# Mutating a minibinder against a bacterial thioesterase-like protein

The binding site on this bacterial fluoroacetyl-CoA-specific thioesterase-like domain-containing protein posed a mixed chemical problem. Its strands offered nonpolar side chains and backbone groups able to form hydrogen bonds, while a nearby helix and loop set positive charges beside further nonpolar surface. A 71-residue helical minibinder had to accommodate both.

Target sequence: METGLTYTSTVTVSEENIAATMGSGDLEVFATPAMVALMENAAMNAVVGELPEGATTVGAMMNTTHIKPSAMGDTVSATAVLKEVEGRKLTFEVHAKDSKGVIGEGMHVRYIVDREKFMSKLS

Starting binder sequence: SKELERVQADLLKALAAAKSEDQVEDALADAYVRLAKELRKIGDQELWNEKMAWLFKRMDEALERVAAENS

The two are predicted to dock like this:
Amino acid sequence: METGLTYTSTVTVSEENIAATMGSGDLEVFATPAMVALMENAAMNAVVGELPEGATTVGAMMNTTHIKPSAMGDTVSATAVLKEVEGRKLTFEVHAKDSKGVIGEGMHVRYIVDREKFMSKLS
Amino acid sequence: SKELERVQADLLKALAAAKSEDQVEDALADAYVRLAKELRKIGDQELWNEKMAWLFKRMDEALERVAAENS
């Protein structure tokens, strides 16, 4: 697995992902947890095609800013770039943008794990 | 919390006893699921980052030990 793998995930700000609905605030703006989820989605997708059979990734760390609100109906995108590979540890640079520019940036870590073993612990 | 301490103790015991990569991965999966459940109740991202970093560092060390013992 080589560094530089990247993916961009996109969402429209809507009733399901605003702070008022998700409970992270009382405003009808794109929620911080929604931005974080979009960043994680981008990171997961950036590497999914390069994983060994039976593997998946799980999140271990997120450290990002969220510096601007995004209005209802706007388009938000998050891009993840794989910056470092240390065995099973994957380190990403993450950024999110809306129509007006950058709304957050930071670092995210995922680990390659066995899918069946993780799913077996849920039940 | 007591549950977080319990999960951490269980992980260390399981990793110390592990003799294969498969056993390390099983111990990791158990600890991750239990930590994630408790950490989500707390809702503190810095605590999440701290505990997960601890978890995966213990896994990396155990994988190295098992690889050395099996070489």

All structures and effects on binding described here were inferred by computation, not observed in experiments.

In the starting model, binder helix 2 faced target R88, K117, F118, K121 and L122, while helix 3 lay along target strand residues A60, M61, M62 and Y111. A script chose the mutations and applied them to the best design so far, against which each result was judged. All mutations were in the binder.

## D30Y and F56I

Together, D30Y and F56I were predicted to be strongly deleterious. D30 had rested against target K121, and the F56 ring against target A60 and Y111. The mutant could not be placed reliably on the target. Loss of the ring may have mattered, but the mutations were not separated.

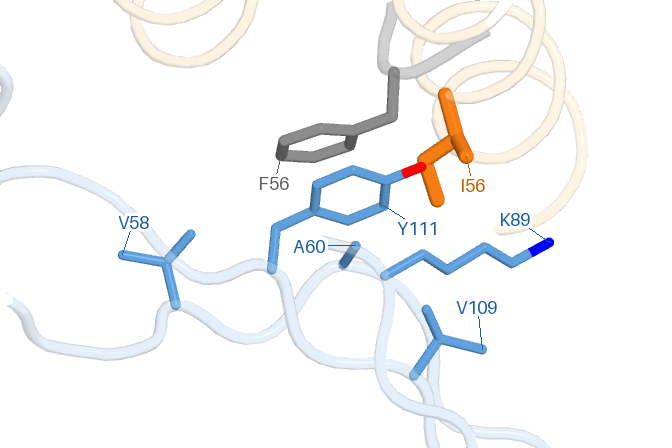
F56I near target V58, A60 and Y111, with the old side chain in gray, the new one in orange and target residues in blue. Each close-up shows one of several predicted models, with close polar atoms joined by dashes; a bond that most other predictions lack is treated as absent in the text.

## Y32T and M52G

Combining Y32T with M52G was predicted to impair binding severely. Y32 had contacted target V58 and F118 and hydrogen-bonded to the G59 backbone, while M52 had covered target A60. No dependable complex emerged, possibly because the much smaller replacements left a gap over the strand.

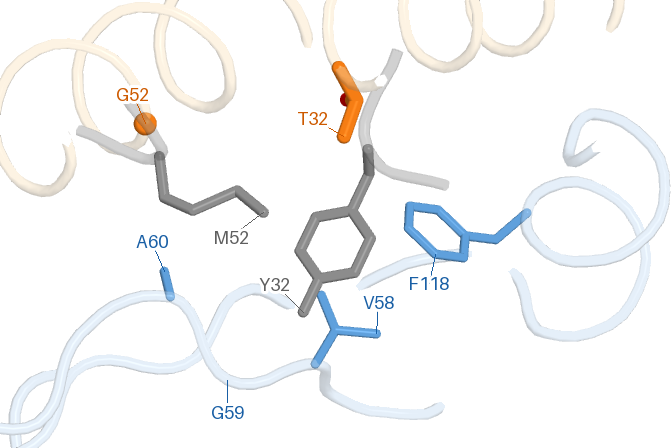
Y32T and M52G beside target V58, G59, A60 and F118.

## M52K

M52K alone was predicted to be highly deleterious. Methionine had supplied a nonpolar contact with target A60. The mutant's binding position was uncertain, but burying a lysine charge against alanine would plausibly be costly.

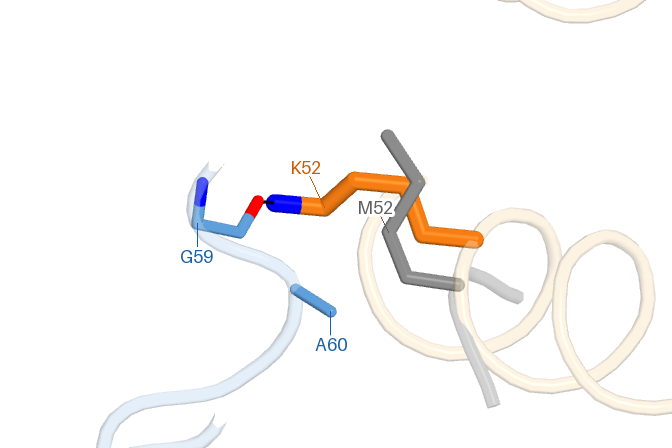
M52K with target G59 and A60.

## D30I and F56W

The design carrying D30I and F56W was predicted to have greatly impaired binding. The original residues had met target K121 and the target A60 and Y111 surface, respectively, and no new contacts could be assigned. Tryptophan may have fitted poorly despite being aromatic, or removing the acid near K121 may have hurt.

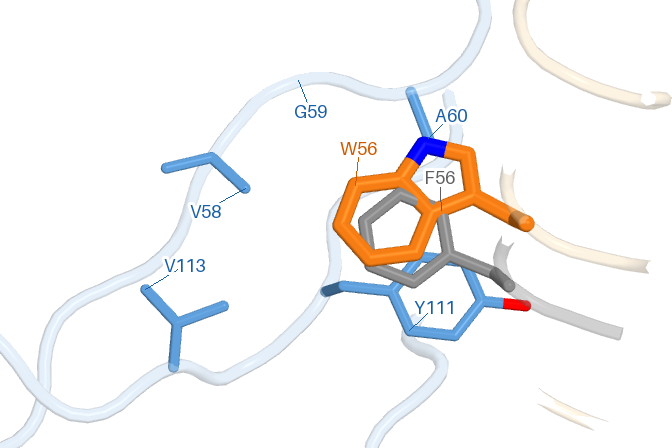
F56W among target V58, A60, Y111 and V113.

## L28P

A large deleterious effect was predicted for L28P. Leucine had lain against target F118, and the mutant lacked a trustworthy bound model. Proline cannot donate a backbone hydrogen bond, so it probably disturbed helix 2 as well as removing that contact.

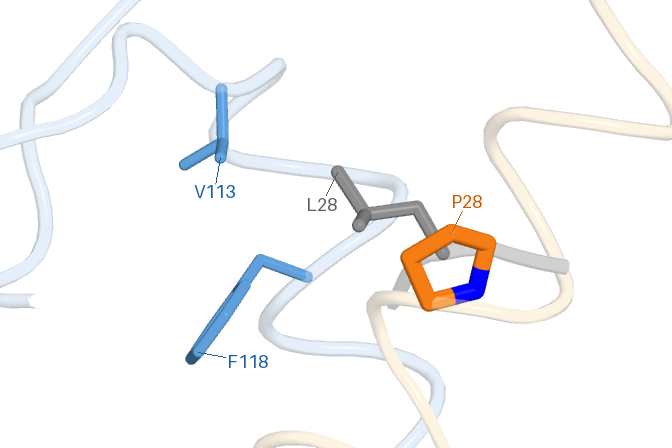
L28P near target V113 and F118.

## Q45W and D60M

Q45W with D60M was predicted to impair binding sharply. Q45 had only grazed target M62, and D60 target Y111. W45 now met target V36, M60 lay against Y111, and binder E25 gained a hydrogen bond to the target D114 backbone. These added contacts did not explain the loss.

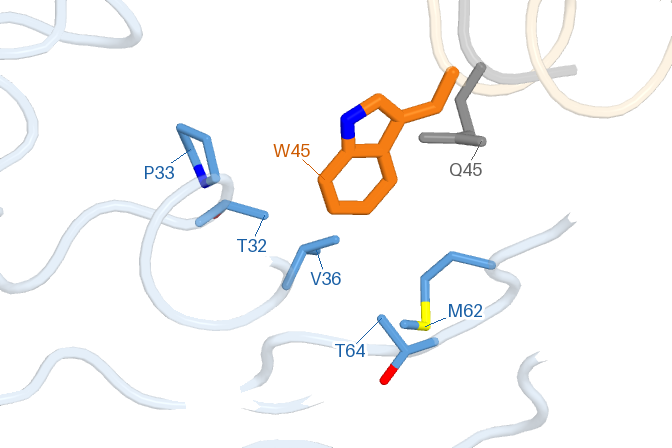
Q45W with target T32, P33, V36, M62 and T64.

## E21I and F56Y

The E21I and F56Y pair was predicted to be strongly deleterious. Isoleucine could not keep the salt bridge from E21 to target R88, and tyrosine added a hydroxyl to the ring that had met target A60 and Y111. Either could have contributed, and the new interface remained unresolved.

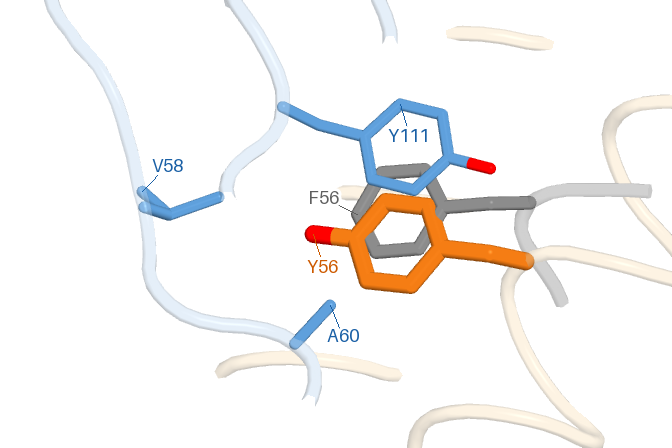
F56Y beside target V58, A60 and Y111.

## V33I

V33I was predicted to be neutral. Isoleucine kept valine's contacts with target K121 and L122 and also reached F118. The extra carbon seemed to fit without clear benefit, so the starting sequence remained the best design so far.

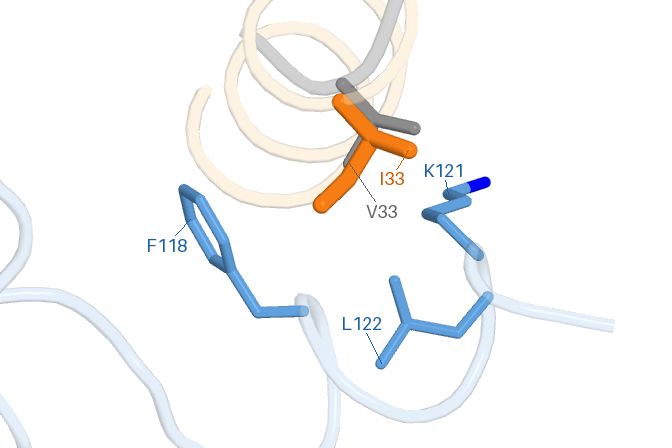
V33I with target F118, K121 and L122.

## M52E

Binding was predicted to be severely impaired by M52E. An acid replaced the methionine that had covered target A60, and no reliable arrangement was found. Taken with M52K, this suggested that the position tolerated neither sign of charge.

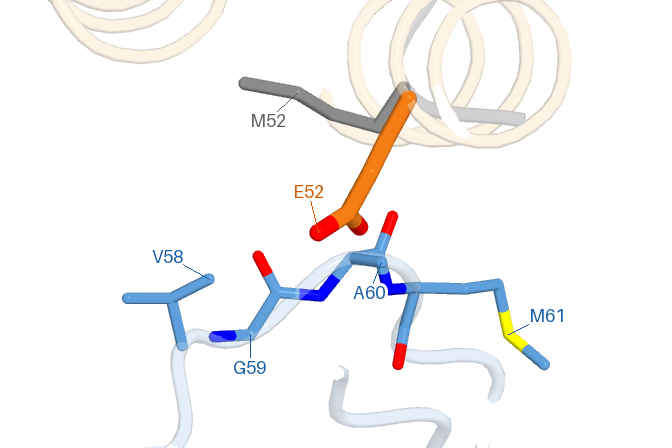
M52E laid onto the earlier design's pose, near target V58, G59, A60 and M61.

## W48F

W48F was predicted to improve binding. Tryptophan had hydrogen-bonded to the target A60 backbone, whereas phenylalanine gave up that bond and settled against target G59 and A60. The smaller ring may have fitted more closely over these small residues. This became the best design so far.

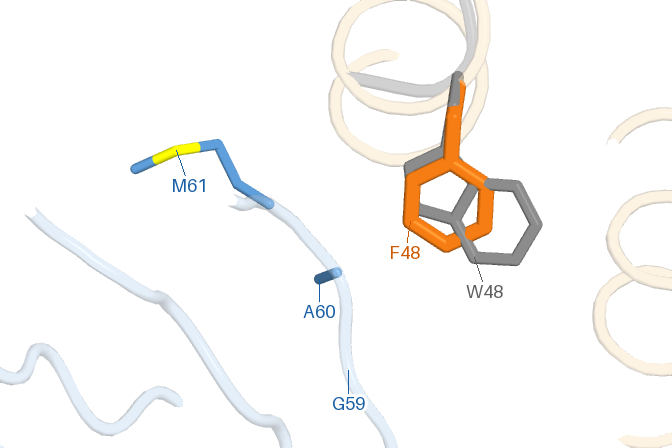
W48F beside target G59, A60 and M61.

## M52K and L63W

Added to the W48F design, M52K and L63W were predicted to be highly deleterious. M52 had contacted target A60, while L63 had only brushed target R88. The mutant could not be positioned with confidence. Given its earlier effect alone, M52K may have been sufficient to cause the loss.

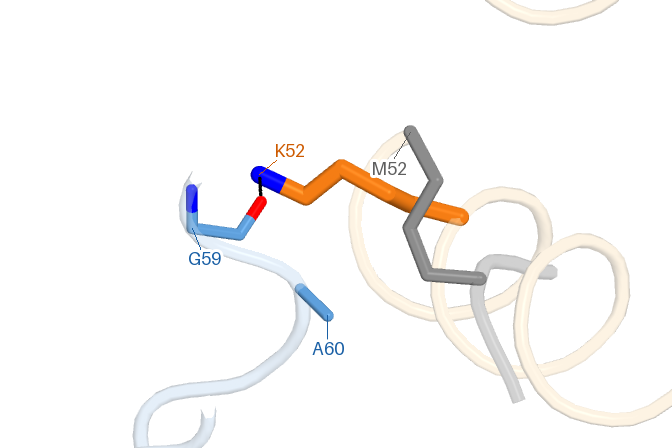
M52K near target G59 and A60.

## E25R and V33Y

E25R together with V33Y was predicted to impair binding greatly. E25 had formed a salt bridge with target R88 and touched K117, and V33 had met target K121 and L122. Without a credible complex, charge repulsion at position 25 and crowding at 33 both remained possible causes.

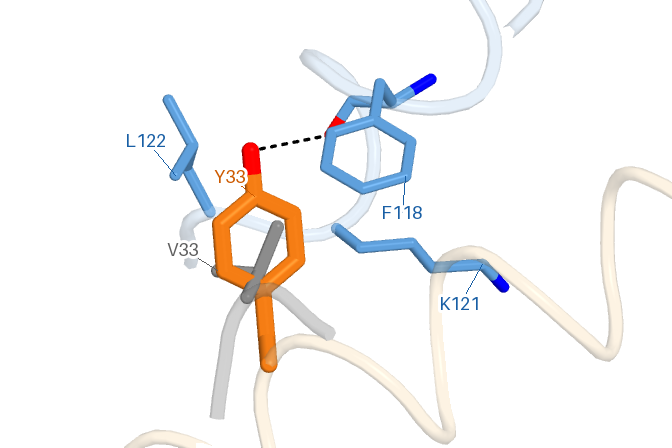
V33Y among target F118, K121 and L122.

## E25D and F48W

The net effect of E25D and F48W was predicted to be neutral. D25 kept the salt bridge to target R88, lost the K117 contact and no longer lay close to the acidic target D114. W48 restored its hydrogen bond to the target A60 backbone, while binder D26 and L63 gained contacts with target K117 and R88, respectively. Since F48W undid a predicted gain, E25D may have compensated. The W48F design was retained.

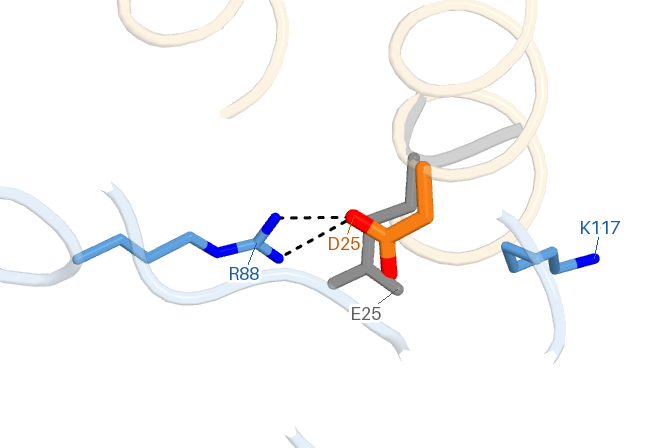
E25D with target R88 and K117.

## M52E and F56P

M52E combined with F56P was predicted to be severely deleterious. Both original side chains had covered target A60, with F56 also reaching Y111. The mutant's placement was unreliable. M52E had already fared badly alone, and proline may also have distorted helix 3.

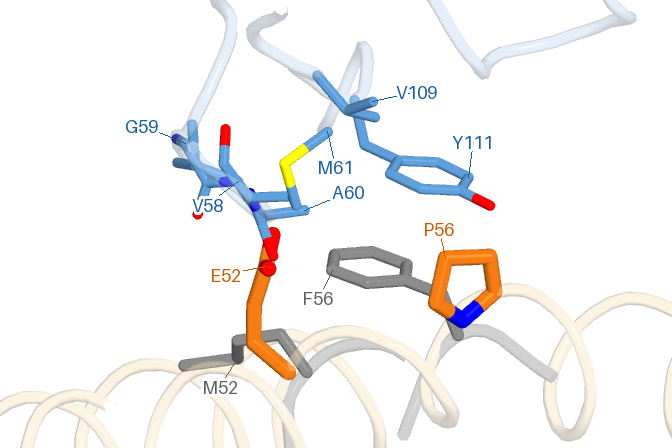
F56P and M52E laid onto the earlier design's pose, near target V58, A60, M61 and Y111.

## N49I and M52I

A large impairment of binding was predicted for N49I with M52I. N49 had touched target M61 and hydrogen-bonded to the M62 backbone, a bond that an isoleucine side chain cannot make. At position 52, a branched residue may have reached target A60 less easily than flexible methionine. The modelled complex was too uncertain to distinguish these explanations.

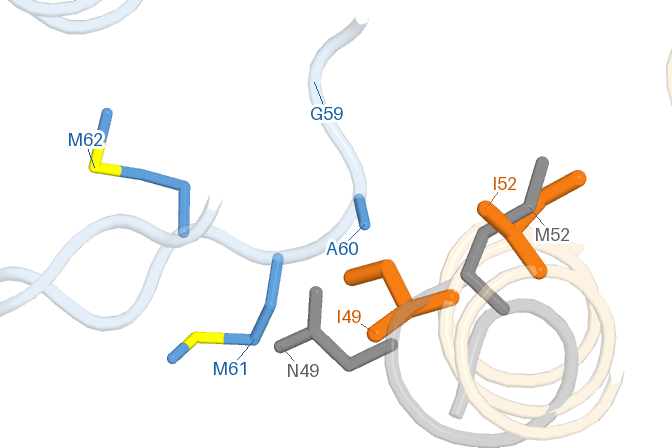
N49I and M52I along target G59, A60, M61 and M62.

## D30L and F56Y

D30L and F56Y were jointly predicted to be strongly deleterious. D30 had met target K121, and F56 target A60 and Y111, but their replacements' contacts could not be established. Every mutation of D30 had come with one of F56, so their individual importance remained unclear.

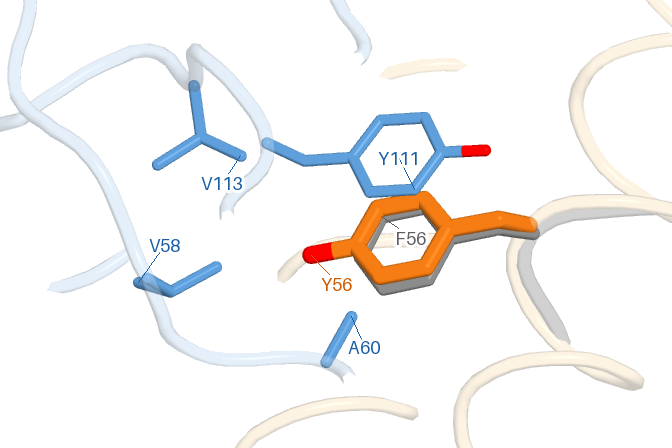
F56Y laid onto the earlier design's pose, beside target V58, A60, Y111 and V113.

## V33I and D60E

V33I with D60E was predicted to be beneficial. I33 again added target F118 to its contacts with K121 and L122. Where D60 had scarcely reached target Y111, the longer E60 formed a hydrogen bond to it. Binder D26 also replaced E25 in lying against target K117.

Because V33I alone had been neutral, the new hydrogen bond was a plausible source of the gain, although that earlier design had lacked W48F. Both mutations joined W48F in the best design so far.

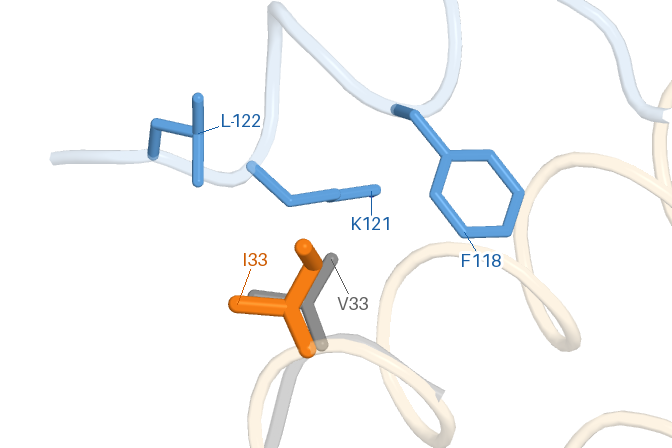
V33I beside target F118, K121 and L122.

## A17G and E25D

Introducing A17G and E25D was predicted to improve binding. Position 17, in helix 1, had no stable target contact before or after. D25 preserved the salt bridge to target R88 and, in this design, stayed near the like charge of D114. Binder M59 gained a contact with R88.

The shorter acid may have allowed a better fit around R88, consistent with its apparent compensation for F48W, but an indirect effect of A17G could not be excluded. Both mutations were carried forward.

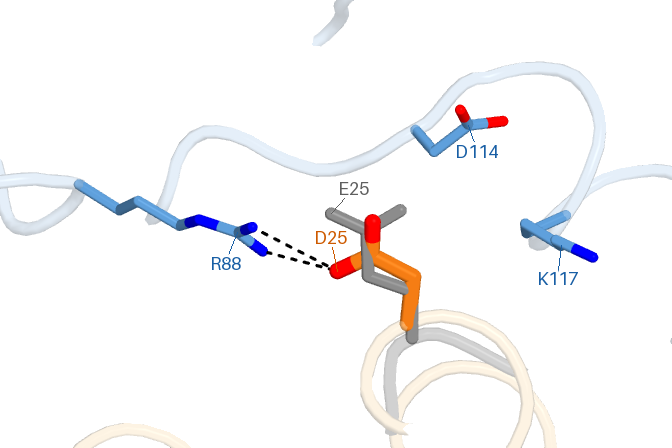
E25D with target R88, D114 and K117.

## Q45V and F48L

Q45V plus F48L was predicted to be highly deleterious. Q45 had lightly touched target M62 and F48 had rested on target A60, but neither replacement held a steady contact. New contacts from binder D25 to target D114 and from binder E60 to target Y111 evidently did not compensate. Leucine may have lacked the ring's reach, although its effect was not isolated. Neither mutation was kept.

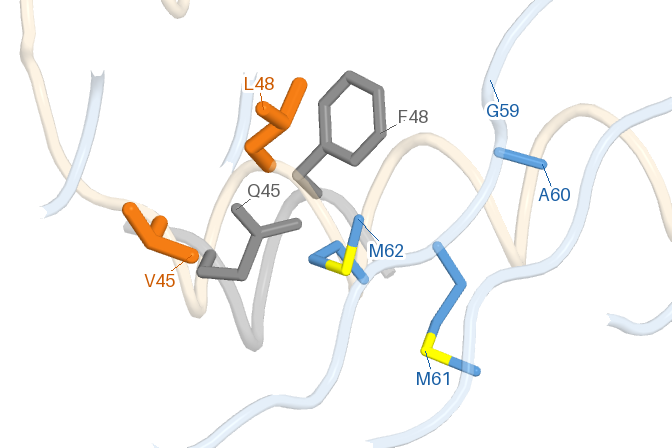
F48L and Q45V near target G59, A60, M61 and M62.

## The final design: A17G, E25D, V33I, W48F and D60E

The best design overall carried A17G, E25D, V33I, W48F and D60E. Together these were predicted to improve binding greatly over the start, and the interface was modelled with confidence.

Final binder sequence: SKELERVQADLLKALAGAKSEDQVDDALADAYIRLAKELRKIGDQELFNEKMAWLFKRMEEALERVAAENS

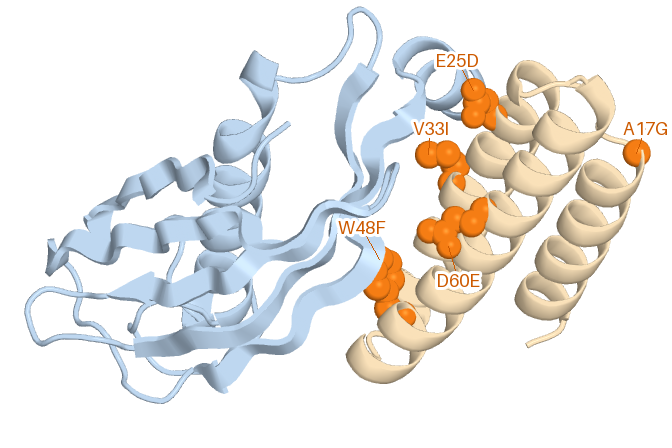
The whole final complex, with the target in pale blue, the binder in pale orange and side chains that differ from the start as orange spheres.

## What the predictions favored at this site

Over the target strands, the predictions favored nonpolar binder side chains: F48, M52 and F56 against target A60, and F56 and M59 against target Y111. The clearest evidence was for phenylalanine over tryptophan at 48 and methionine over lysine or glutamate at 52. Binder L28, A29, Y32 and I33 covered target F118, with valine about as suitable as isoleucine at 33.

Polar groups complemented this surface. Binder Y32 and N49 hydrogen-bonded to the target backbone at G59 and M62, and glutamate at 60 was long enough to bond to target Y111. Binder acids matched the target's positive charges, with E21 and D25 at R88, D22 at K117 and D26 at K121.

The predictions argued most directly against charge at binder position 52 and proline at 28. Less certainly, because the mutations came in pairs, they disfavored replacing Y32, N49 or F56, removing the acids at 21, 25, 30 or 60, placing tyrosine at 33 and losing the ring at 48. Overall, they favored a binder that kept its nonpolar cover and acidic partners, with only modest adjustments to side-chain size.